Mutating a minibinder against an Enterococcus UspA domain-containing protein

Target, the UspA domain-containing protein: MSVKRFERILVAVDDSDDSEKAFEYAVMYAKQANGILGIATVMEINRLNVYQVLDVDVLTTEREKAARIAETYRQRAEMNGLTGVEVLLDEGEPGPVIVDDILPRFKGDFLVCGSKSNEKKGLFTIGSQAAYMAKNAPCSVMVVR

Starting binder: MKLKTKITAPYEPIVYYENRSIIIRDEDILVYLRFDPEKITEEEFLELVEYFFEFLEEAEAAR

Co-folded model of the target and the binder:
Amino acid sequence: MSVKRFERILVAVDDSDDSEKAFEYAVMYAKQANGILGIATVMEINRLNVYQVLDVDVLTTEREKAARIAETYRQRAEMNGLTGVEVLLDEGEPGPVIVDDILPRFKGDFLVCGSKSNEKKGLFTIGSQAAYMAKNAPCSVMVVR
Amino acid sequence: MKLKTKITAPYEPIVYYENRSIIIRDEDILVYLRFDPEKITEEEFLELVEYFFEFLEEAEAAR
């Protein structure tokens, strides 16, 4: 007899503090539910100007940064007792890429992401990428600040 | 079904369980639990919701 629960949890992470909190919730849920955790990291090439995009060293550095973020989170998930953690790397604008490409590829049924908000005044505000995911994801979503 | 909530924010949790949807809002989180009504029964939905609230209670206690 199983209790109904999410089974494939995708957490979207970057180098922000909100991603740290989102990751903690995602790990705790995946452990409790015996679910599979997926870690999504998107290299934001849309924030690079035309000269940066044409610079091989800049692109290589950005790809390595994204890979290090993802690998660090995967290792922390394993240290917390999870197995079978999947890493999903991609590039582009985070919200659309996660919703349209990564979520279907991972078959996620629960998306967890940071708010990427610098507001501290008790109003819950979310950045445009998190808002896009909350509105458009074809599954349940948790936004953490 | 008995829903437990320890989540307190400037806003009350908003519950839409017709159509299998709940919005939970507090100071640190915003959660959209949403499902296709053709793919989950009301009983299964409420079980998932109760499980999720218990998870949030345990997550808050661990902080």
């Amino acid at each position: 007899m199983s209790v109904k629960r999410f089974e494939r949890i995708l957490v979207a992470v970057d180098d922000s503090d909100d991603s740290e909190k989102a990751f903690e919730y995602a790990v705790m849920y995946a452990k409790q539910a015996n679910g599979i955790l997926g870690i999504a990291t998107v290299m934001e090439i849309n924030r690079l100007n035309v000269y940066q995009v044409l610079d091989v060293d800049v692109l290589t550095t950005e790809r390595e940064k994204a890979a290090r973020i993802a690998e660090t989170y995967r290792q922390r998930a394993e240290m917390n007792g999870l197995t079978g953690v999947e890493v999903l790397l991609d590039e582009g604008e985070p919200g659309p890429v996660i919703v349209d490409d990564i979520l279907p590829r991972f078959k996620g049924d629960f998306l967890v992401c940071g708010s990427k908000s610098n507001e501290k005044k008790g109003l819950f505000t979310i950045g445009s990428q998190a808002a896009y995911m909350a509105k458009n994801a074809p599954c349940s979503v948790m936004v953490v600040r | 079904m008995k829903l437990k909530t320890k989540i307190t924010a400037p806003y009350e949790p908003i519950v839409y369980y017709e159509n299998r949807s709940i919005i939970i809002r507090d100071e640190d989180i915003l959660v959209y639990l949403r499902f296709d009504p053709e793919k989950i029964t009301e009983e299964e939905f409420l079980e998932l919701v109760e499980y999720f609230f218990e998870f949030l209670e345990e997550a808050e206690a661990a902080r």

All structures and binding effects described here were computed, and none was measured.

Round 1. With Ile29→Val and Arg34→Ile in its third strand, the binder underperformed the starting template in silico. Arg34 had hydrogen-bonded to the backbone of target Ala134, Ala137 and Cys139, which isoleucine's side chain cannot do. Val29 kept target Tyr25 but lost Met142, and the pose shifted.

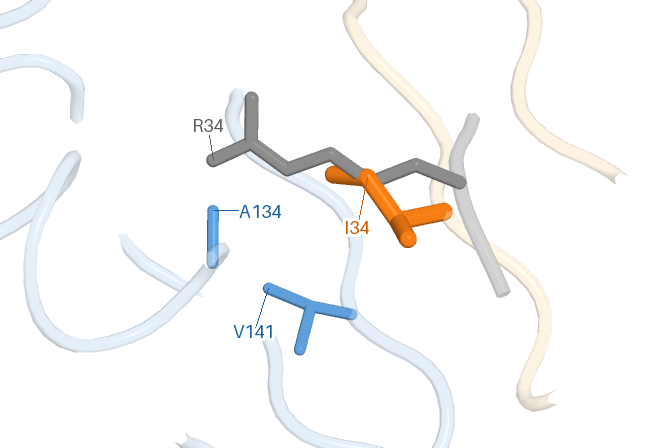
Arg34→Ile near target Ala134 and Val141, with the old binder overlaid on the new pose (old side chain gray, new orange, target residues blue). Dashes in these pictures mark polar contacts in a single prediction; the text counts only contacts that most of the models share.

Round 2. Ile29→Met, Arg34→Ile, Leu48→Ile and Arg63→Ala made a far poorer predicted binder. All four original residues had touched the target, including helix residue Leu48 against target Lys4, Arg5 and Phe6. The variant could not be placed reliably, leaving the cause unresolved.

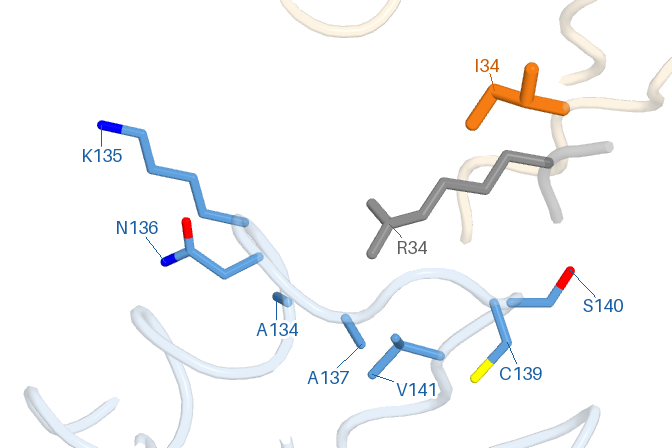
Arg34→Ile, overlaid on the earlier pose, near target Ala134, Ala137 and Cys139.

Round 3. Glu27→Arg and Tyr51→Trp were predicted to be damaging. On the helix, Trp51 lost tyrosine's contact with target Val3 and its hydrogen bonds to the backbone of Gln32 and Ala33. Loop residue 27 lost its backbone bond to target Arg145, perhaps through charge repulsion.

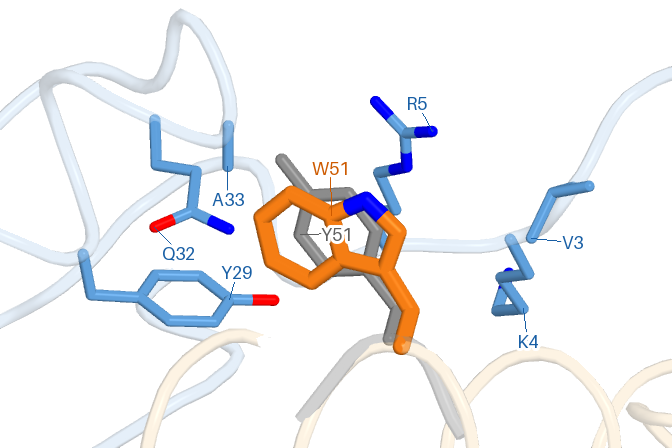
Tyr51→Trp among target Val3, Arg5, Tyr29, Gln32 and Ala33.

Round 4. The helix mutations Leu48→Ala and Leu56→Asp underperformed badly in silico. Alanine gave up leucine's packing against target Lys4, Arg5 and Phe6, while aspartate put a charge where Leu56 had grazed target Tyr25 and Met142. The pose moved, plausibly because the helix had lost hydrophobic support.

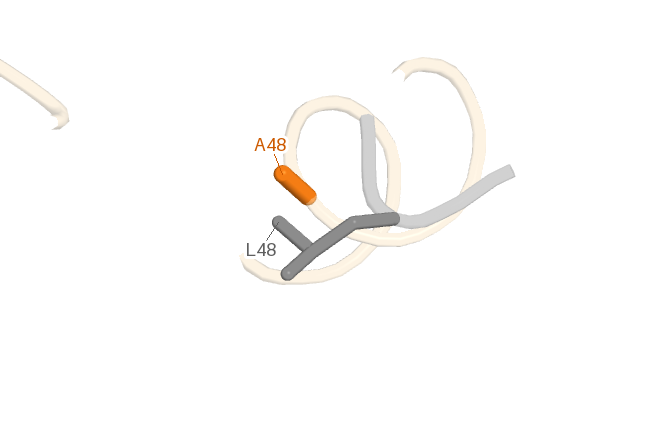
Leu48→Ala, with the old binder overlaid on the new pose and no target residue near enough to draw.

Round 5. Glu27→Asp, Ile40→Val, Thr41→Ser and Glu58→Lys were predicted to be tolerated, and the template stayed. Loop residues 27 and 40 loosened their contacts with target Arg145 and Lys4, respectively. Residue 41 remained off the interface, and helix residue 58 only brushed target Gln32 with either charge.

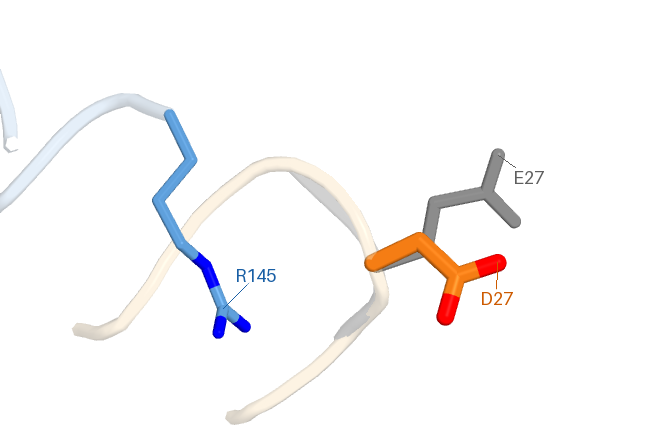
Glu27→Asp beside target Arg145.

Round 6. Leu30→Glu, Tyr32→Met, Leu33→Ile and Ile40→Val outperformed the template in silico. The third strand slid along its partner, so the backbone bond of binder residue 30 moved from target Val143 to Arg145, and that of residue 32 from Val141 to Val143. Glu30 also formed a salt bridge with Arg145. Ile33 traded target Phe6 for Phe110 and Met142, while Val40 picked up Phe6. The new pairing may have matched the side chains better, though no mutation was isolated. This became the template.

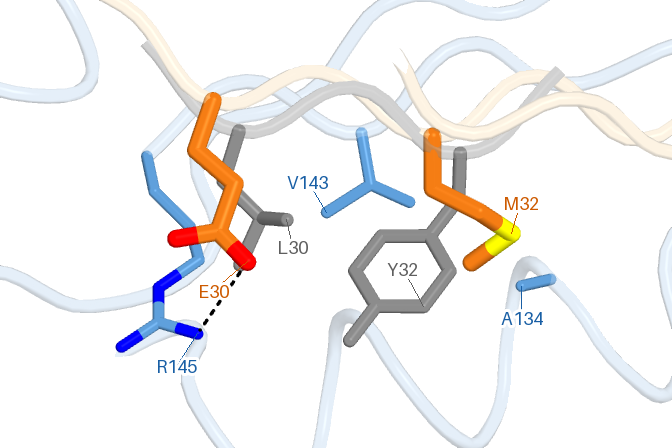
Leu30→Glu and Tyr32→Met near target Ala134, Val143 and Arg145, with the old binder overlaid on the new pose.

Round 7. Ile29→Glu, Glu30→Asp, Phe52→Asn and Arg63→Lys were predicted to be severely damaging, and no trustworthy complex emerged. Helix residue Phe52 had rested against target Tyr29, Phe110 and Met142, a greasy patch ill suited to asparagine. Shortening Glu30 may also have strained its salt bridge.

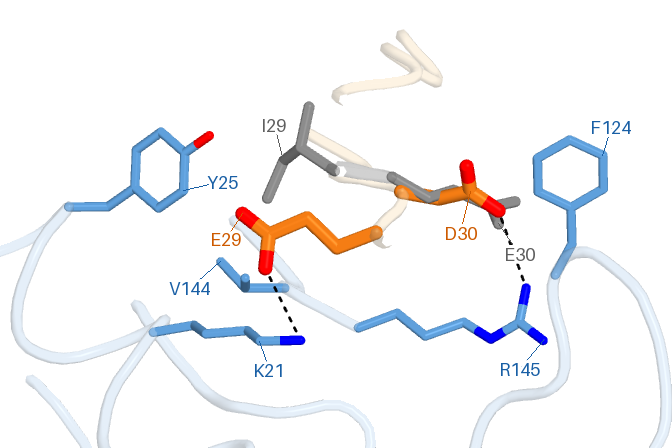
Glu30→Asp and Ile29→Glu near target Lys21, Tyr25 and Arg145.

Round 8. Ile29→Val and Leu56→Val gave a better predicted binder. Val29 lightly touched target Lys21, Tyr25, Val144 and Arg145, where isoleucine had only skimmed Tyr25, and residue 56 stayed against Tyr25. These small differences did not clearly explain the gain. Ile29→Val had also featured in round 1, but with another partner and strand pairing. Both valines joined the template.

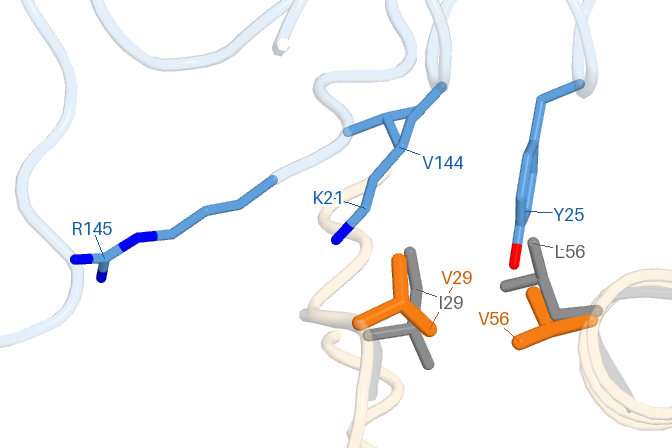
Ile29→Val and Leu56→Val near target Lys21, Tyr25, Val144 and Arg145.

Round 9. Glu30→Thr, Arg34→Met, Leu48→Tyr and Phe52→Ile produced a much poorer predicted binder. Thr30 kept the backbone bond to target Arg145 but not the salt bridge, and Ile52 lost all of phenylalanine's contacts. Met34 and Tyr48 added contacts, apparently without compensating.

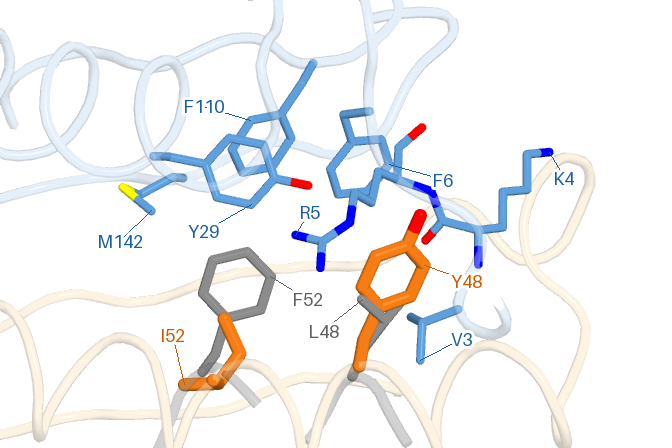
Leu48→Tyr and Phe52→Ile near target Lys4, Phe6, Tyr29, Phe110 and Met142.

Round 10. Tyr51→Phe and Ala59→Phe performed about like the template in silico and were not kept. Phe51 lost the hydrogen bond to target Gln32 but still lay against Met1, Val3 and Tyr29, suggesting that the ring mattered more than the hydroxyl. Near the helix end, Phe59 reached target Glu24, whose salt bridge with binder Arg63 disappeared.

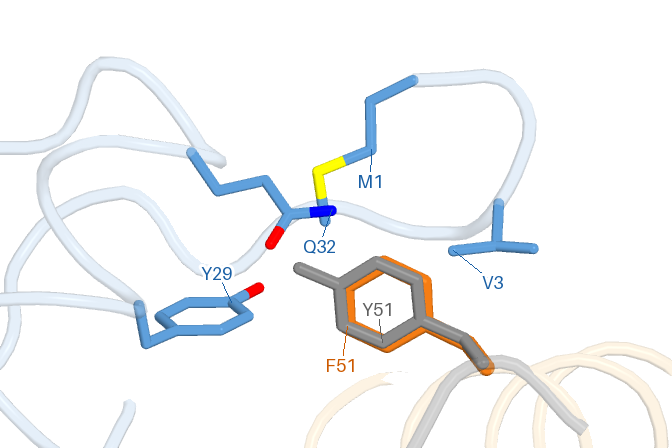
Tyr51→Phe among target Met1, Val3, Tyr29 and Gln32.

Round 11. With Glu47→Leu, Tyr51→Phe, Phe52→Lys and Arg63→His, the binder underperformed by a wide margin in silico. Lys52 and His63 made no lasting contact, Leu47 switched from target Val3 to Met1, and Phe51 retained only Val3. Since round 10 had accommodated Phe51 and the loss of Arg63's salt bridge, a charge facing Phe52's hydrophobic patch was the likeliest cause.

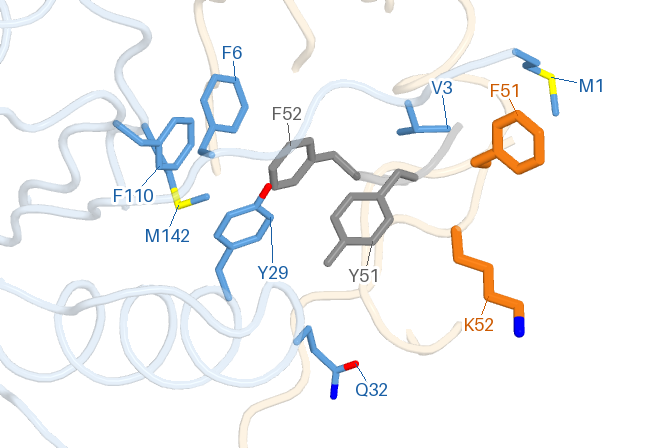
Tyr51→Phe and Phe52→Lys near target Val3, Tyr29, Phe110 and Met142.

Round 12. Val29→Ala and Phe52→Tyr were predicted to be highly damaging. Ala29 lost only a faint contact with target Val144, whereas Tyr52 left target Phe110 and Met142, touching Phe6 and Tyr29. The patch probably had no room or partner for a hydroxyl, although Ala29 may have contributed.

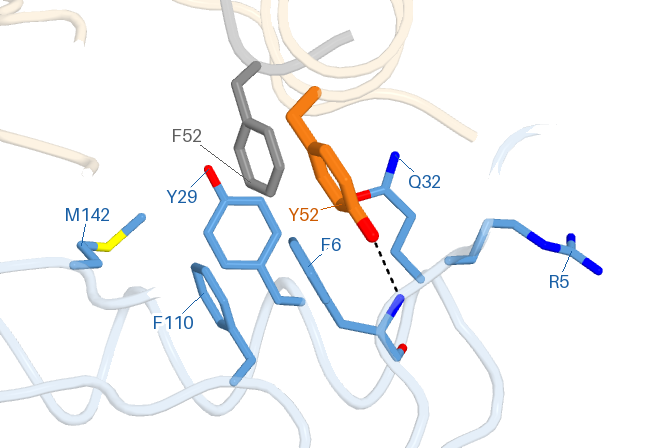
Phe52→Tyr among target Phe6, Tyr29, Phe110 and Met142.

Round 13. Val31→Phe, Glu44→Gln, Phe55→Met and Glu60→Tyr resulted in a far poorer predicted binder. On the helix, Gln44 kept target Lys4, Met55 lost Gln32, and Tyr60 lost glutamate's hydrogen bond to Tyr25. Strand residue Phe31 added target Val144, but its bulk may have displaced the helix, since binder Phe52 lost Met142 while Val56 and Ala59 lost Tyr25.

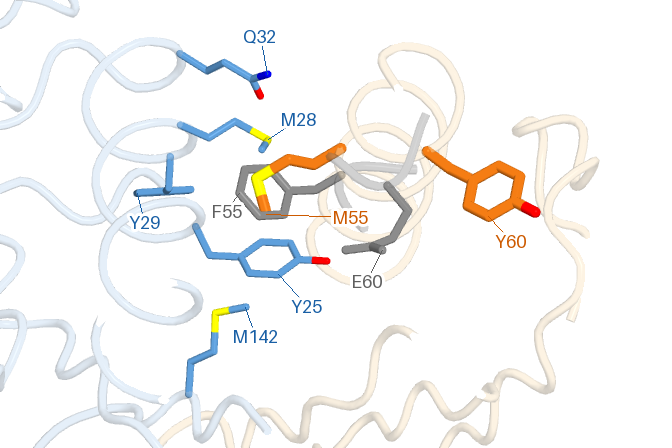
Phe55→Met and Glu60→Tyr near target Tyr25, Met28, Tyr29 and Gln32.

Round 14. Arg34→Ser and Arg63→Ala were predicted to be neutral, leaving the template unchanged. In this pose, residue 34 bonded to target Val141 through its backbone, which serine did equally well. Removing the terminal Arg63 cost a salt bridge with target Glu24 but relieved a like-charge approach to Lys21, which then paired with binder Glu60.

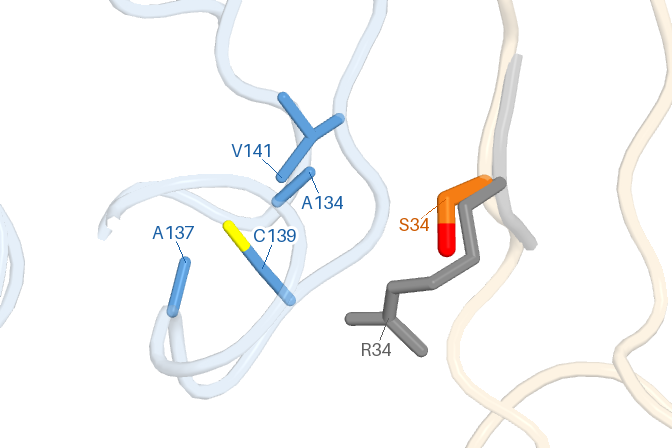
Arg34→Ser near target Ala134 and Val141.

Round 15. Met32→Tyr and Ala59→Lys roughly matched the template in silico and were not adopted. Tyr32 kept the backbone bond to target Val143 and added Phe124 and Ile126, while Lys59 formed a salt bridge with target Glu24. The extra contacts brought no evident benefit.

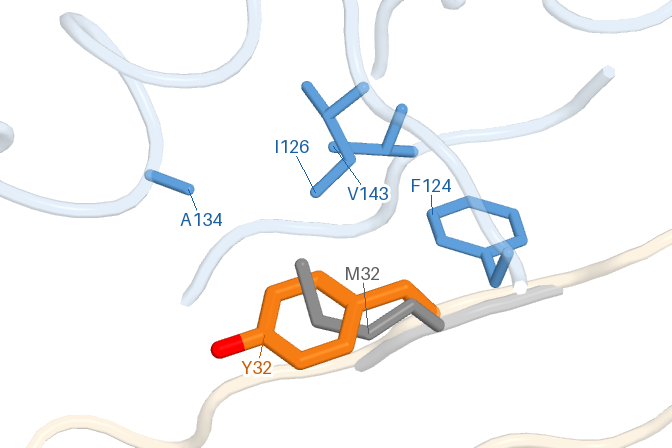
Met32→Tyr near target Phe124, Ile126 and Val143.

Round 16. Val40→Phe and Glu44→Ala underperformed in silico. Both positions lost target Lys4, and binder Lys39 lost its hydrogen bonds to Lys4 and Pro138. Phe40 still touched target Phe6, but the ring may have crowded the loop, and alanine removed an acid from beside a lysine.

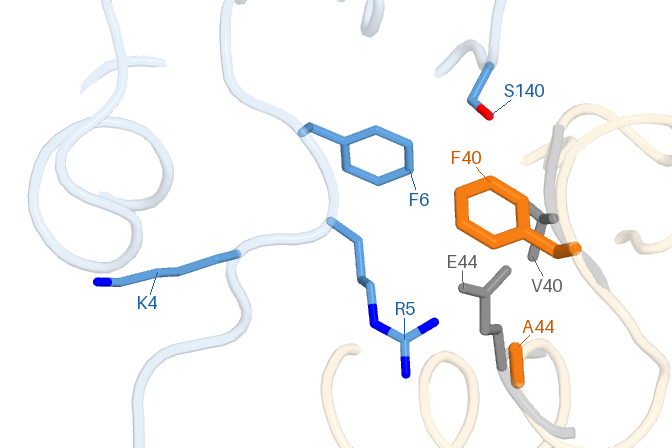
Val40→Phe and Glu44→Ala near target Lys4, Arg5 and Phe6.

Round 17. Thr8→Val, Asp28→Asn, Met32→Glu and Leu48→Gln yielded a poorer predicted binder. Residue 8 stayed off the interface, and Asn28 kept its backbone bond to target Lys21. Glu32 lost side-chain packing with target Val143, and Gln48 lost Phe6, so polar groups at these hydrophobic sites probably explained the decline.

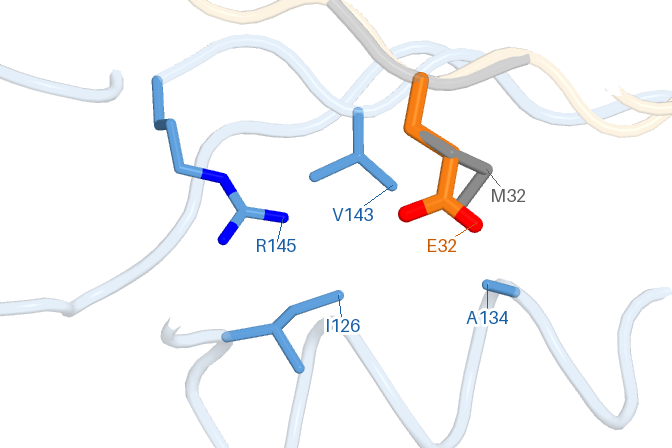
Met32→Glu near target Ile126, Val143 and Arg145.

The best predicted binder was the round 8 template, carrying Ile29→Val, Leu30→Glu, Tyr32→Met, Leu33→Ile, Ile40→Val and Leu56→Val: MKLKTKITAPYEPIVYYENRSIIIRDEDVEVMIRFDPEKVTEEEFLELVEYFFEFVEEAEAAR

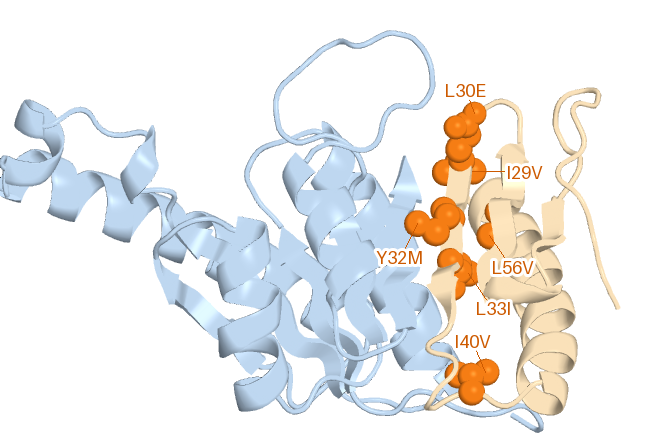
The final complex, with the target pale blue, the binder pale orange and side chains that differ from the start as orange spheres.

Although mutations were never tested singly, the predictions favored a strand pairing binder residues 30, 32 and 34 with target Arg145, Val143 and Val141. It worked best with glutamate at 30 for the salt bridge, methionine or tyrosine at 32, and compact hydrophobic residues at 29, 31 and 33. On the binder's helix, they favored Phe52 against target Tyr29, Phe110 and Met142, Leu48 against Val3, Lys4 and Phe6, and tyrosine or phenylalanine at 51, with Phe55 and Val56 covering target Tyr25. Binder Val40 and Glu44 suited the area around target Lys4, while positions 34, 59 and 63 were forgiving in the final pose. The changes to avoid, judging from the variants that contained them, were any replacement of Phe52 or Leu48, bulky rings at 31 or 40, and acids at 32 or 56.